Engineer: Which two chains are we discussing? The target is the flagellar protein FliL from Pseudohongiella sp., or perhaps one domain of it: MCRPARQPSPPVRDKTLISITKVNKFWLAAAGIMAALSMTPALVTAAAPAPADNGMANMIYYSLGPSFITNYDGAGRLKYLKTDVSVRIEPGTASMLERHLPYIRNRLVTLLSAQLEEDLTSIRGKEQLRADALNEIKQALDMLERPGASSQLINLYFTSFVIQR
The binder is an 86-residue minibinder, and this is the starting design: SRRRIFYAEVEPRDGRATIILTMTSGGLKVTAPYSPEGLRRAFDALIREVERLIEEEEDEDEREDLENARGMLEFAKRVYLEEAAQ

In silico complex, binder last:
């Protein structure tokens, strides 16, 4: 079902490059519109050359895109968070993450928005959230690529975490 | 009543920033210069648009979604401008 503007948006602002565009509900219902509009490879990678040796020395940090800004606790108007998420991976995993980044980000939005305030403000709750987020991404890769695709997705970090209570 | 997911994102690219707001019923997008003043004006423009939609919305569930979207935009504006000031 489309939600057309009840009234047209104002004309494009004349003194800046600011313009407001309404996004069709069908695109959001397909769970792809936010991800599609945010699919910029430049936001998802920060890789250093890996040492030429075996094991963990070949790991890099890979950003999962721009900050996540979501509600949490599920209740009404009120509670919002902003966080940055990065994962530690072997470089060969990056292309799979990039390929499926829109789906992965939507899964994380769902996970973050379901958190209770108590879980976001305690050390134990944040550690559980980290583990759950990592597991969501591992499950996504194993489902969308192949079983075992996530074997070199090692860890997940919240590199910034701001909440409004 | 129903669990609602509200999501916003600020995507910088080529000196510009795209701010995207997603609600269960739809979304809004604005592009502005990637600068503290550009971001402030972009958030303010989105907030004004949402306030206009709230005034016109007769459905209580849709109105509640718009109120939550306004709250999220105000939160995002504050956090991004505070980060820019540091």

Analyst: The effects and structures discussed here come from a structural model. They are likely, but nobody has verified them by measurement.

Engineer: Where does the binder sit?

Analyst: Its first strand and second helix cover a target surface built from strand residues Ile69–Asn71 and Tyr80–Lys82 and helix residues Arg105–Ala114. Binder Phe75 packs on the target's Ile69, Tyr80 and Leu81, while binder Glu9 forms a salt bridge with target Arg105. The binder's third strand lies along target residues Ile18–Val23.

Engineer: The first variant combines Glu9Pro, Glu11Tyr, Glu57Asp and Leu66Ala. In strand 1, Glu9 holds target Arg105 and packs on Pro66, and Glu11 grazes target Leu37–Thr40. Glu57, in a loop, and Leu66, in helix 2, have no steady target contact. What happens?

Analyst: Predicted binding is strongly reduced, so the starting design remains the parent. The model finds no placement it trusts, so new contacts can't be read. Proline cannot replace glutamate's charge opposite Arg105, which may be part of the loss.

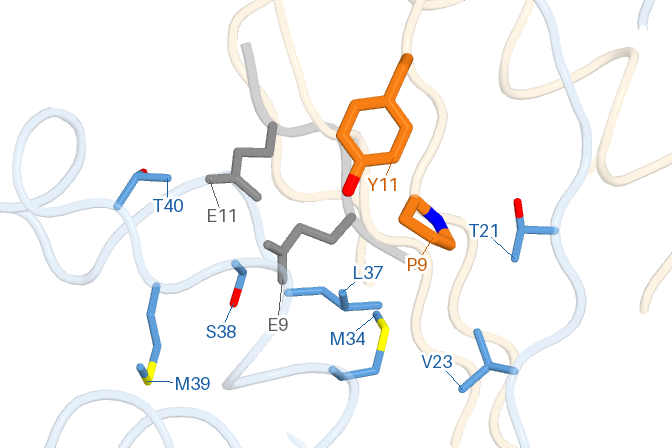
Close-up of Glu9Pro and Glu11Tyr laid onto the earlier pose, old side chains gray, new ones orange, and target residues including Met34, Ser38 and Met39 blue. Throughout, dashed lines are the polar contacts of just the one model drawn; the text counts only contacts that most of the models share.

Engineer: Next come Ala8Tyr, Ser25Gln, Lys29Gln and Arg52Asn. Ala8, in strand 1, pairs backbone to backbone with target Ile69 and packs on it. Ser25, in a loop, grazes target Lys25; Lys29, in strand 3, pairs through its backbone with target Thr21; and Arg52, in helix 1, bonds to the backbone of target Gln7.

Analyst: Computed binding goes down sharply, and the parent stands. Again the pose is unreliable. Asparagine is shorter and uncharged, so it may not replace Arg52's reach, but the four replacements can't be separated.

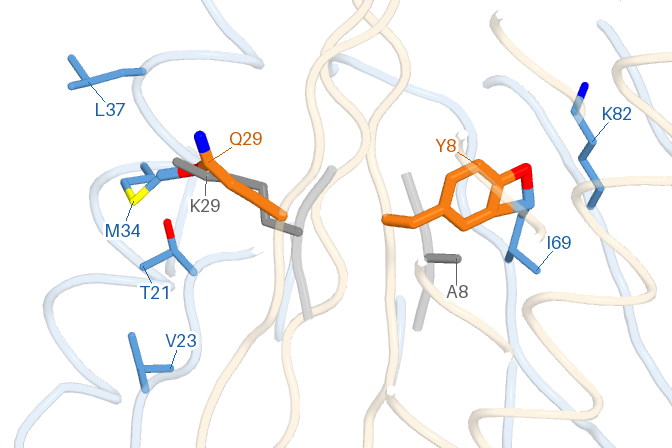
Close-up of Ala8Tyr and Lys29Gln with target residues including Thr21, Ile69 and Lys82.

Engineer: And Glu11Tyr, Lys29Arg, Pro33Glu and Val79Glu? Glu11 only grazes the target, Lys29 pairs with Thr21, Pro33 in strand 3 has no steady contact, and Val79 in helix 2 packs on target Lys82.

Analyst: This one is predicted to improve binding, and it becomes the parent. Tyr11 now packs on target Ala35, Ala36, Met39 and Pro66. Arg29 keeps the backbone pairing, Glu33 brushes Thr16, and Glu79 packs on Lys82 and Val162. Binder Tyr7 trades its hydrogen bond to Arg105 for packing on Thr70. An aromatic ring probably suits the nonpolar patch at position 11 better than a charged glutamate does, though the gain belongs to the group.

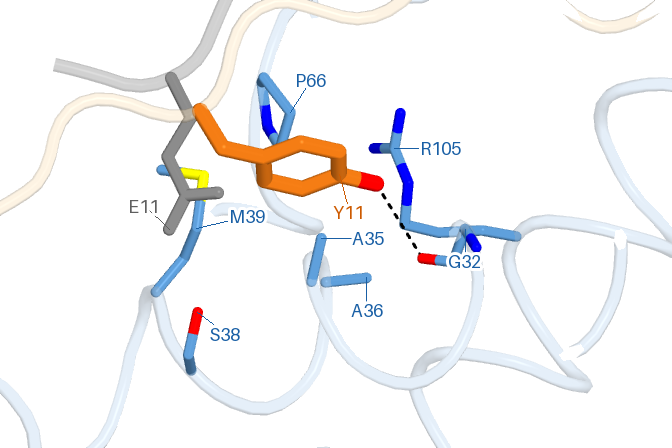
Close-up of Glu11Tyr with target residues including Ala35, Ala36, Met39 and Pro66.

Engineer: On that parent, consider Tyr7Pro, Ala8Tyr, Ile20Phe and Thr31Ile. Tyr7, in strand 1, packs on target Thr70 and Val109, and Ala8 pairs with Ile69. Ile20, in strand 2, grazes target Leu28 and Ala31, and Thr31, in strand 3, grazes target Thr16–Ser19.

Analyst: Predicted binding is much reduced, and the parent is kept. The model cannot settle the complex. Proline lacks the backbone hydrogen that strands use for pairing, so Tyr7Pro may disturb strand 1.

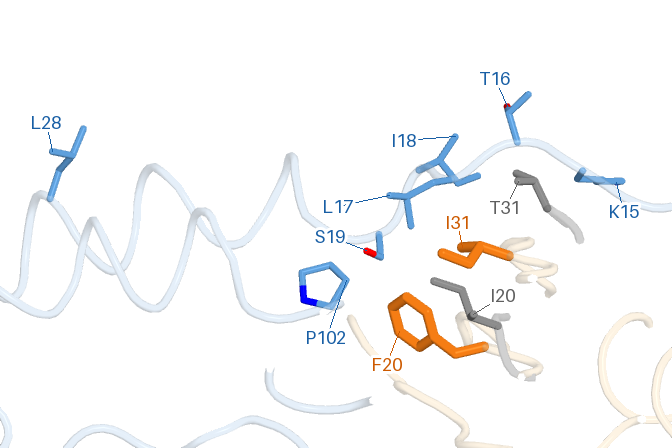
Close-up of Ile20Phe and Thr31Ile with target residues including Thr16, Ile18 and Leu28.

Engineer: What about Tyr7Arg, Ala8Ser, Arg29Lys and Ala32Leu? Tyr7, Ala8 and Arg29 have the contacts already described, and Ala32, in strand 3, just touches target Ile18.

Analyst: The variant is predicted to impair binding badly, so nothing carries forward. No dependable pose emerges. Arg7 would put a positive charge near target Arg105, a likely source of repulsion.

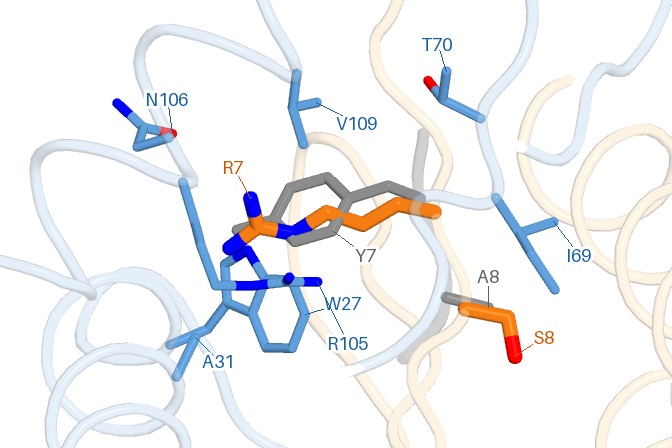
Close-up of Tyr7Arg and Ala8Ser with target residues including Ile69, Thr70, Arg105 and Val109.

Engineer: Then Arg4Asn, Tyr7Phe, Glu9Ile and Arg13Met. Arg4, in the leading loop, bonds through its backbone to target Asn71. Tyr7 packs on Thr70 and Val109, Glu9 holds Arg105, and Arg13, late in strand 1, grazes target Ser38.

Analyst: Computed binding falls far below the parent's, which stays in place. The pose shifts: Asn4 packs on target Gly74 and Met13 on Met39 and Thr40, but Phe7 only skims Ile69 and Thr70, and Ile9 merely brushes Arg105. Binder Phe6 also loses its backbone pairing with Asn71. Isoleucine can't form a salt bridge, which probably contributes.

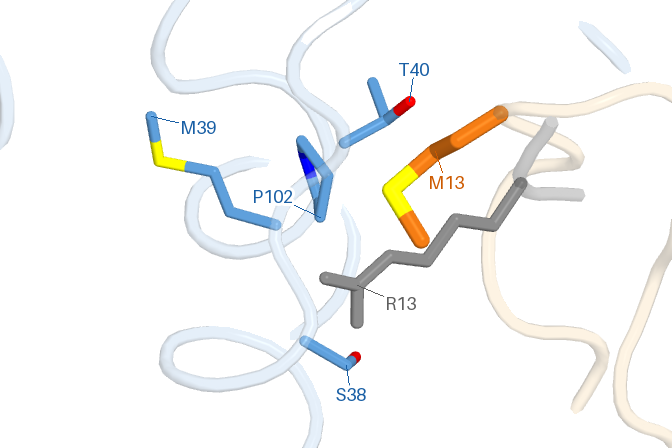
Close-up of Arg13Met, the old binder laid onto the new pose, with target Ser38, Met39, Thr40 and Pro102.

Engineer: Now Tyr11Glu, Arg29Ser, Glu62Leu and Met72Phe. Tyr11 packs on Ala35, Ala36, Met39 and Pro66, and Arg29 pairs with Thr21. In helix 2, Glu62 has no steady target contact, and Met72 packs on target Ile69, Thr70 and Tyr80.

Analyst: A large drop in predicted binding follows, and the parent is unchanged. The model offers no pose worth interpreting. Restoring a charge at position 11 likely sacrifices nonpolar packing, but Met72Phe and the others changed too.

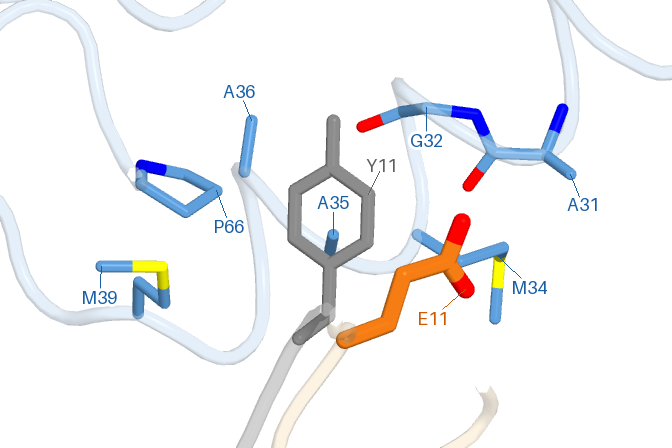
Close-up of Tyr11Glu with target residues including Ala35, Ala36, Met39 and Pro66.

Engineer: Does Tyr11Glu fare differently alongside Ala8Phe, Arg29Ser and Glu49Ile? Ala8 packs on and pairs with Ile69, Arg29 pairs with Thr21, and Glu49, in helix 1, packs on target Ile20.

Analyst: No, predicted binding is again strongly reduced, and the parent holds. Phe8 keeps both Ile69 contacts, Ile49 still packs on Ile20, and Ser29 bonds to the backbone of target Ser19. However, Glu11 only skims Ile33 and Met34, and the shifted pose loses Glu9's salt bridge with Arg105. Those two losses plausibly matter most.

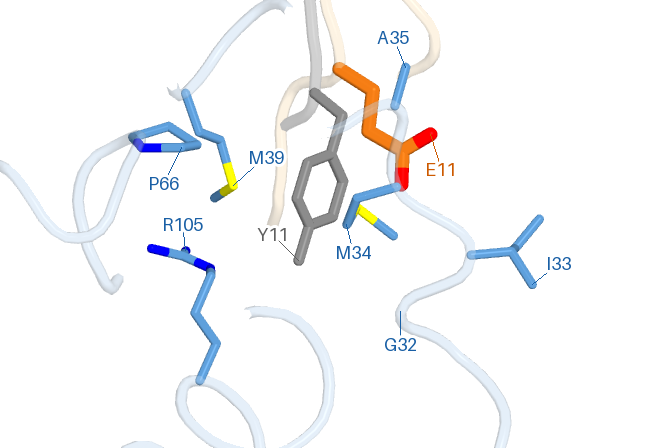
Close-up of Tyr11Glu with target residues including Met34, Met39, Pro66 and Arg105.

Engineer: A smaller set: Ile5Tyr and Glu9Asp. Ile5, in the leading loop, packs on target Ser113, and Glu9 holds Arg105.

Analyst: Binding is predicted to suffer greatly, so the parent survives. Asp9 retains the salt bridge, whereas Tyr5 only skims Asn71 and Ser113. In helix 2, binder Asn68 loses its backbone bond to target Tyr80. The bulkier tyrosine may fit poorly, but the pair isn't separated.

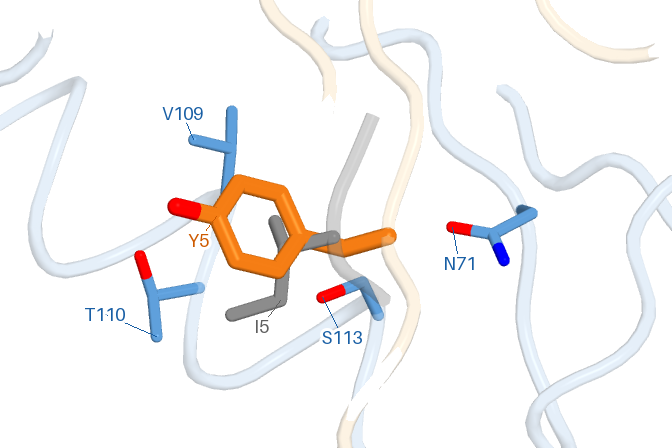
Close-up of Ile5Tyr with target Asn71, Val109, Thr110 and Ser113.

Engineer: How about Tyr7Trp, Thr31Tyr, Arg41Tyr and Tyr80Asp? Tyr7 packs on Thr70 and Val109, Thr31 grazes Thr16–Ser19, Arg41 in helix 1 grazes Thr16 and Ile18, and Tyr80 in helix 2 packs on target Ile69 and Lys82.

Analyst: Computed binding drops steeply, leaving the parent as it was. The complex is left without a trustworthy pose. Asp80 could attract Lys82 but lacks a ring to cover Ile69, a possible factor among four.

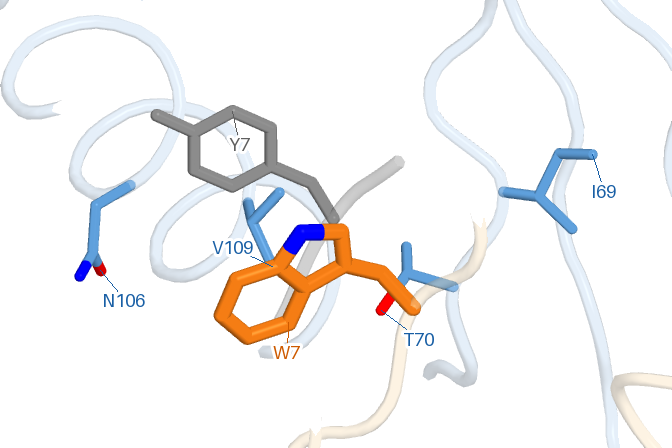
Close-up of Tyr7Trp with target Ile69, Thr70, Asn106 and Val109.

Engineer: Then Ala8Leu, Arg13Lys, Val30Leu and Leu53Arg. Ala8 pairs with and packs on Ile69, Arg13 grazes Ser38, Val30 in strand 3 packs on target Ile18 and Ile20, and Leu53 in helix 1 grazes target Lys22.

Analyst: Predicted binding is improved, and this variant is the new parent. Leu8 preserves both Ile69 contacts, Leu30 packs on Ile18 alone, Arg53 packs on Ile20, and Lys13 touches nothing steadily. Strand 3 actually loses contacts, including Arg29's pairing with Thr21. Leucine's larger nonpolar side chain may cover Ile69 better, but the gain is shared by four replacements.

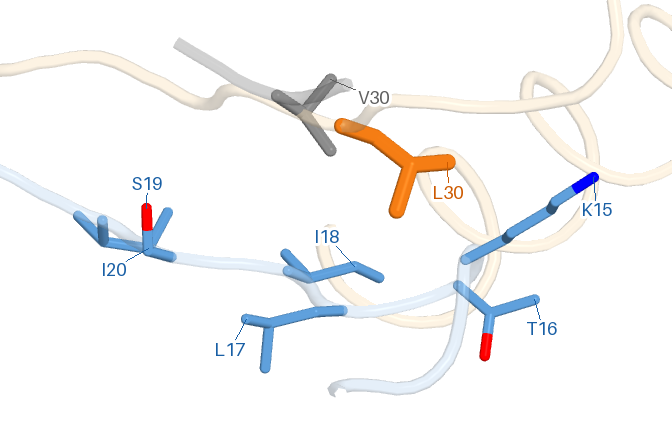
Close-up of Val30Leu with target residues including Leu17, Ile18 and Ile20.

Engineer: On the new parent: Ile5Leu, Pro12Ile, Arg29Ser and Met72Phe. Ile5 packs on Ser113, Pro12 in strand 1 has no steady contact, Arg29 now packs on target Trp27, and Met72 packs on Ile69, Thr70, Asn71 and Tyr80.

Analyst: Predicted binding is reduced, and the parent remains. Phe72 keeps Met72's packing and adds a backbone bond to Tyr80, and Ile12 packs on Pro66. Yet Leu5 only skims Gly74, Ser29 loses Trp27, and the shifted pose breaks the backbone bonds of binder Arg4 and Phe6 to Asn71. Those lost bonds may outweigh the new packing.

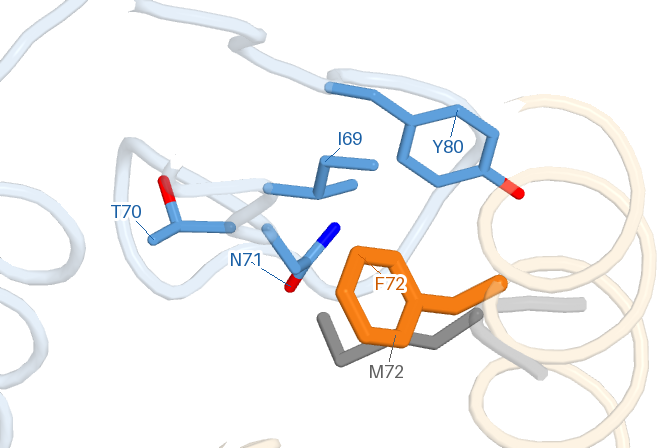
Close-up of Met72Phe, the old binder laid onto the new pose, with target Ile69, Thr70, Asn71 and Tyr80.

Engineer: And Pro12Lys with Tyr34Asp? Neither Pro12, in strand 1, nor Tyr34, in a loop, has a steady target contact.

Analyst: Computed binding goes up, and the parent now carries Lys12 and Asp34. Neither new residue contacts the target steadily either. The pose shifts, but the contacts don't explain the gain.

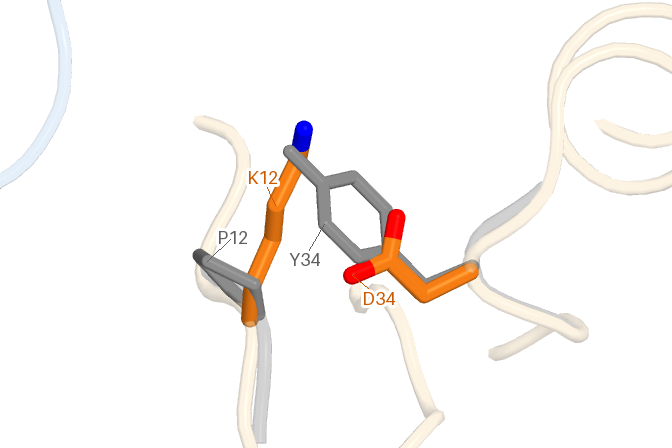
Close-up of Pro12Lys and Tyr34Asp, the old binder laid onto the new pose, with no target residue close enough to be drawn.

Engineer: Next, Tyr11Glu, Leu28Ala, Glu33Ser and Glu83Val. Tyr11 packs on Pro66 and hydrogen-bonds to Arg105. Leu28 and Glu33, in strand 3, have no steady contact. Glu83, in helix 2, forms a salt bridge with target Lys82 but lies close to the like-charged Asp84.

Analyst: Binding is predicted to be far weaker, so the parent stays. Glu11 packs on Ser38 instead, Ala28 packs on Ile20, Ser33 bonds to target Asp14, and Val83 has no steady contact. Valine's lack of charge explains the missing Lys82 salt bridge, probably one cost among several.

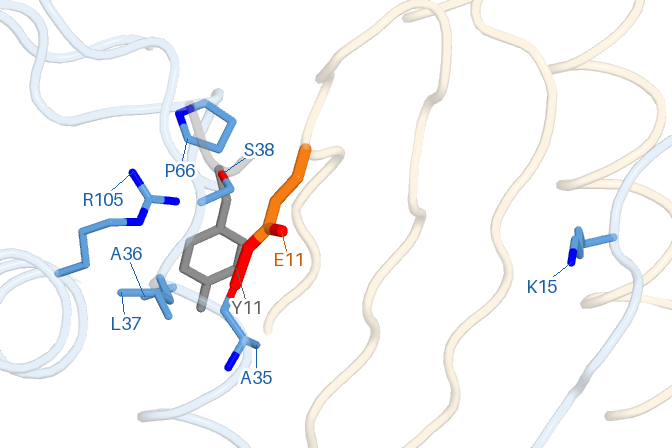
Close-up of Tyr11Glu with target residues including Ser38, Pro66 and Arg105.

Engineer: What of Phe6Met, Glu57Thr, Gly71Lys and Met72Leu? Phe6, in strand 1, packs on Asn71 and bonds to it through its backbone. Glu57 has no steady contact, Gly71 in helix 2 grazes Tyr80, and Met72 packs on Ile69–Asn71 and Tyr80, with a backbone bond to Tyr80.

Analyst: Predicted binding is sharply reduced, and the parent persists. Met6 leaves Asn71 for a backbone bond to Thr70. Lys71 gains packing on Leu78 and Tyr80, but Leu72 loses Asn71 and the backbone bond. Losing Phe6's aromatic packing may contribute, though the whole pose moves.

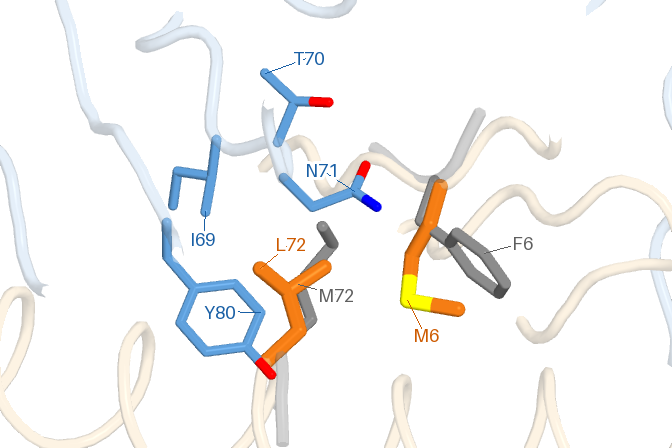
Close-up of Phe6Met and Met72Leu, the old binder laid onto the new pose, with target Ile69, Thr70, Asn71 and Tyr80.

Engineer: Finally, Leu28Ile and Met72Asn? Leu28 has no steady target contact, while Met72 has the contacts just described.

Analyst: The pair is predicted to impair binding severely, and the parent is retained. No reliable pose results. Polar asparagine is probably a poor match for the packing around Ile69 and Tyr80, though Leu28Ile isn't tested separately.

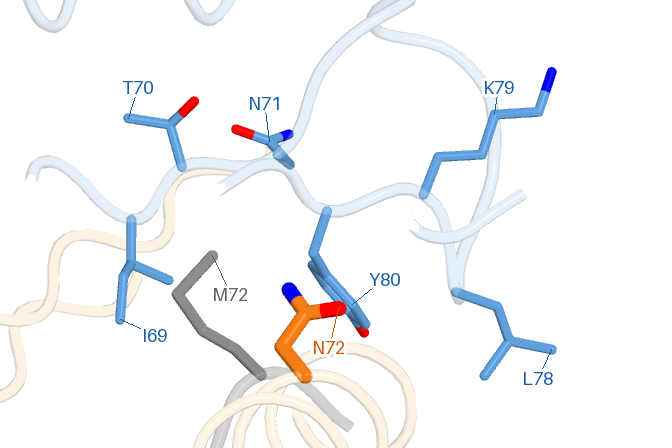
Close-up of Met72Asn laid onto the earlier pose with target residues including Ile69, Asn71 and Tyr80.

Engineer: So which design finishes best?

Analyst: The one carrying Lys12 and Asp34 on top of the two earlier improved sets, with predicted binding far better than the starting design's: SRRRIFYLEVYKKDGRATIILTMTSGGLRLTAEDSPEGLRRAFDALIREVERRIEEEEDEDEREDLENARGMLEFAKREYLEEAAQ

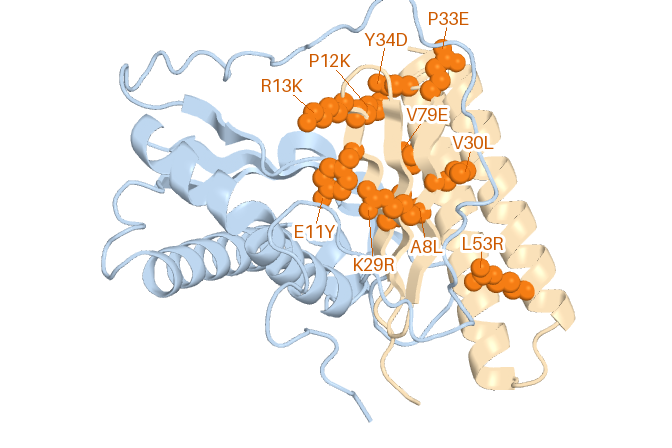
The whole final complex, target pale blue and binder pale orange, with side chains that differ from the start shown as orange spheres.

Engineer: What does this target want from a binder?

Analyst: The predictions favor a mostly nonpolar strand 1 and helix 2 with a few well-placed charges. At 11, they favor tyrosine, which packs on target Pro66 and bonds to Arg105; every set returning glutamate there does much worse. At 9, keep a negative charge for Arg105. Aspartate preserves that salt bridge, but its set still fails, so glutamate is the safer choice.

At 7, tyrosine covers Thr70 and Val109, and sets with proline, arginine, phenylalanine or tryptophan all lose. At 8, leucine sits in an improved set, while tyrosine, serine and phenylalanine appear only in losing ones. Ile5 and Phe6 also look worth keeping near Ser113 and Asn71.

In helix 2, keep Met72 over Ile69 and Tyr80, since phenylalanine, leucine and asparagine never appear in an improved set. Phe75, never varied, fills the neighboring nonpolar surface. Glutamates at 79 and 83 suit target Lys82. Strand 3 seems less critical, as its early contacts are largely absent from the final model.

Avoid proline within strand 1, positive charge at 7 and glutamate at 11. Most replacements were tested in groups, so these are leanings for each position, not isolated effects.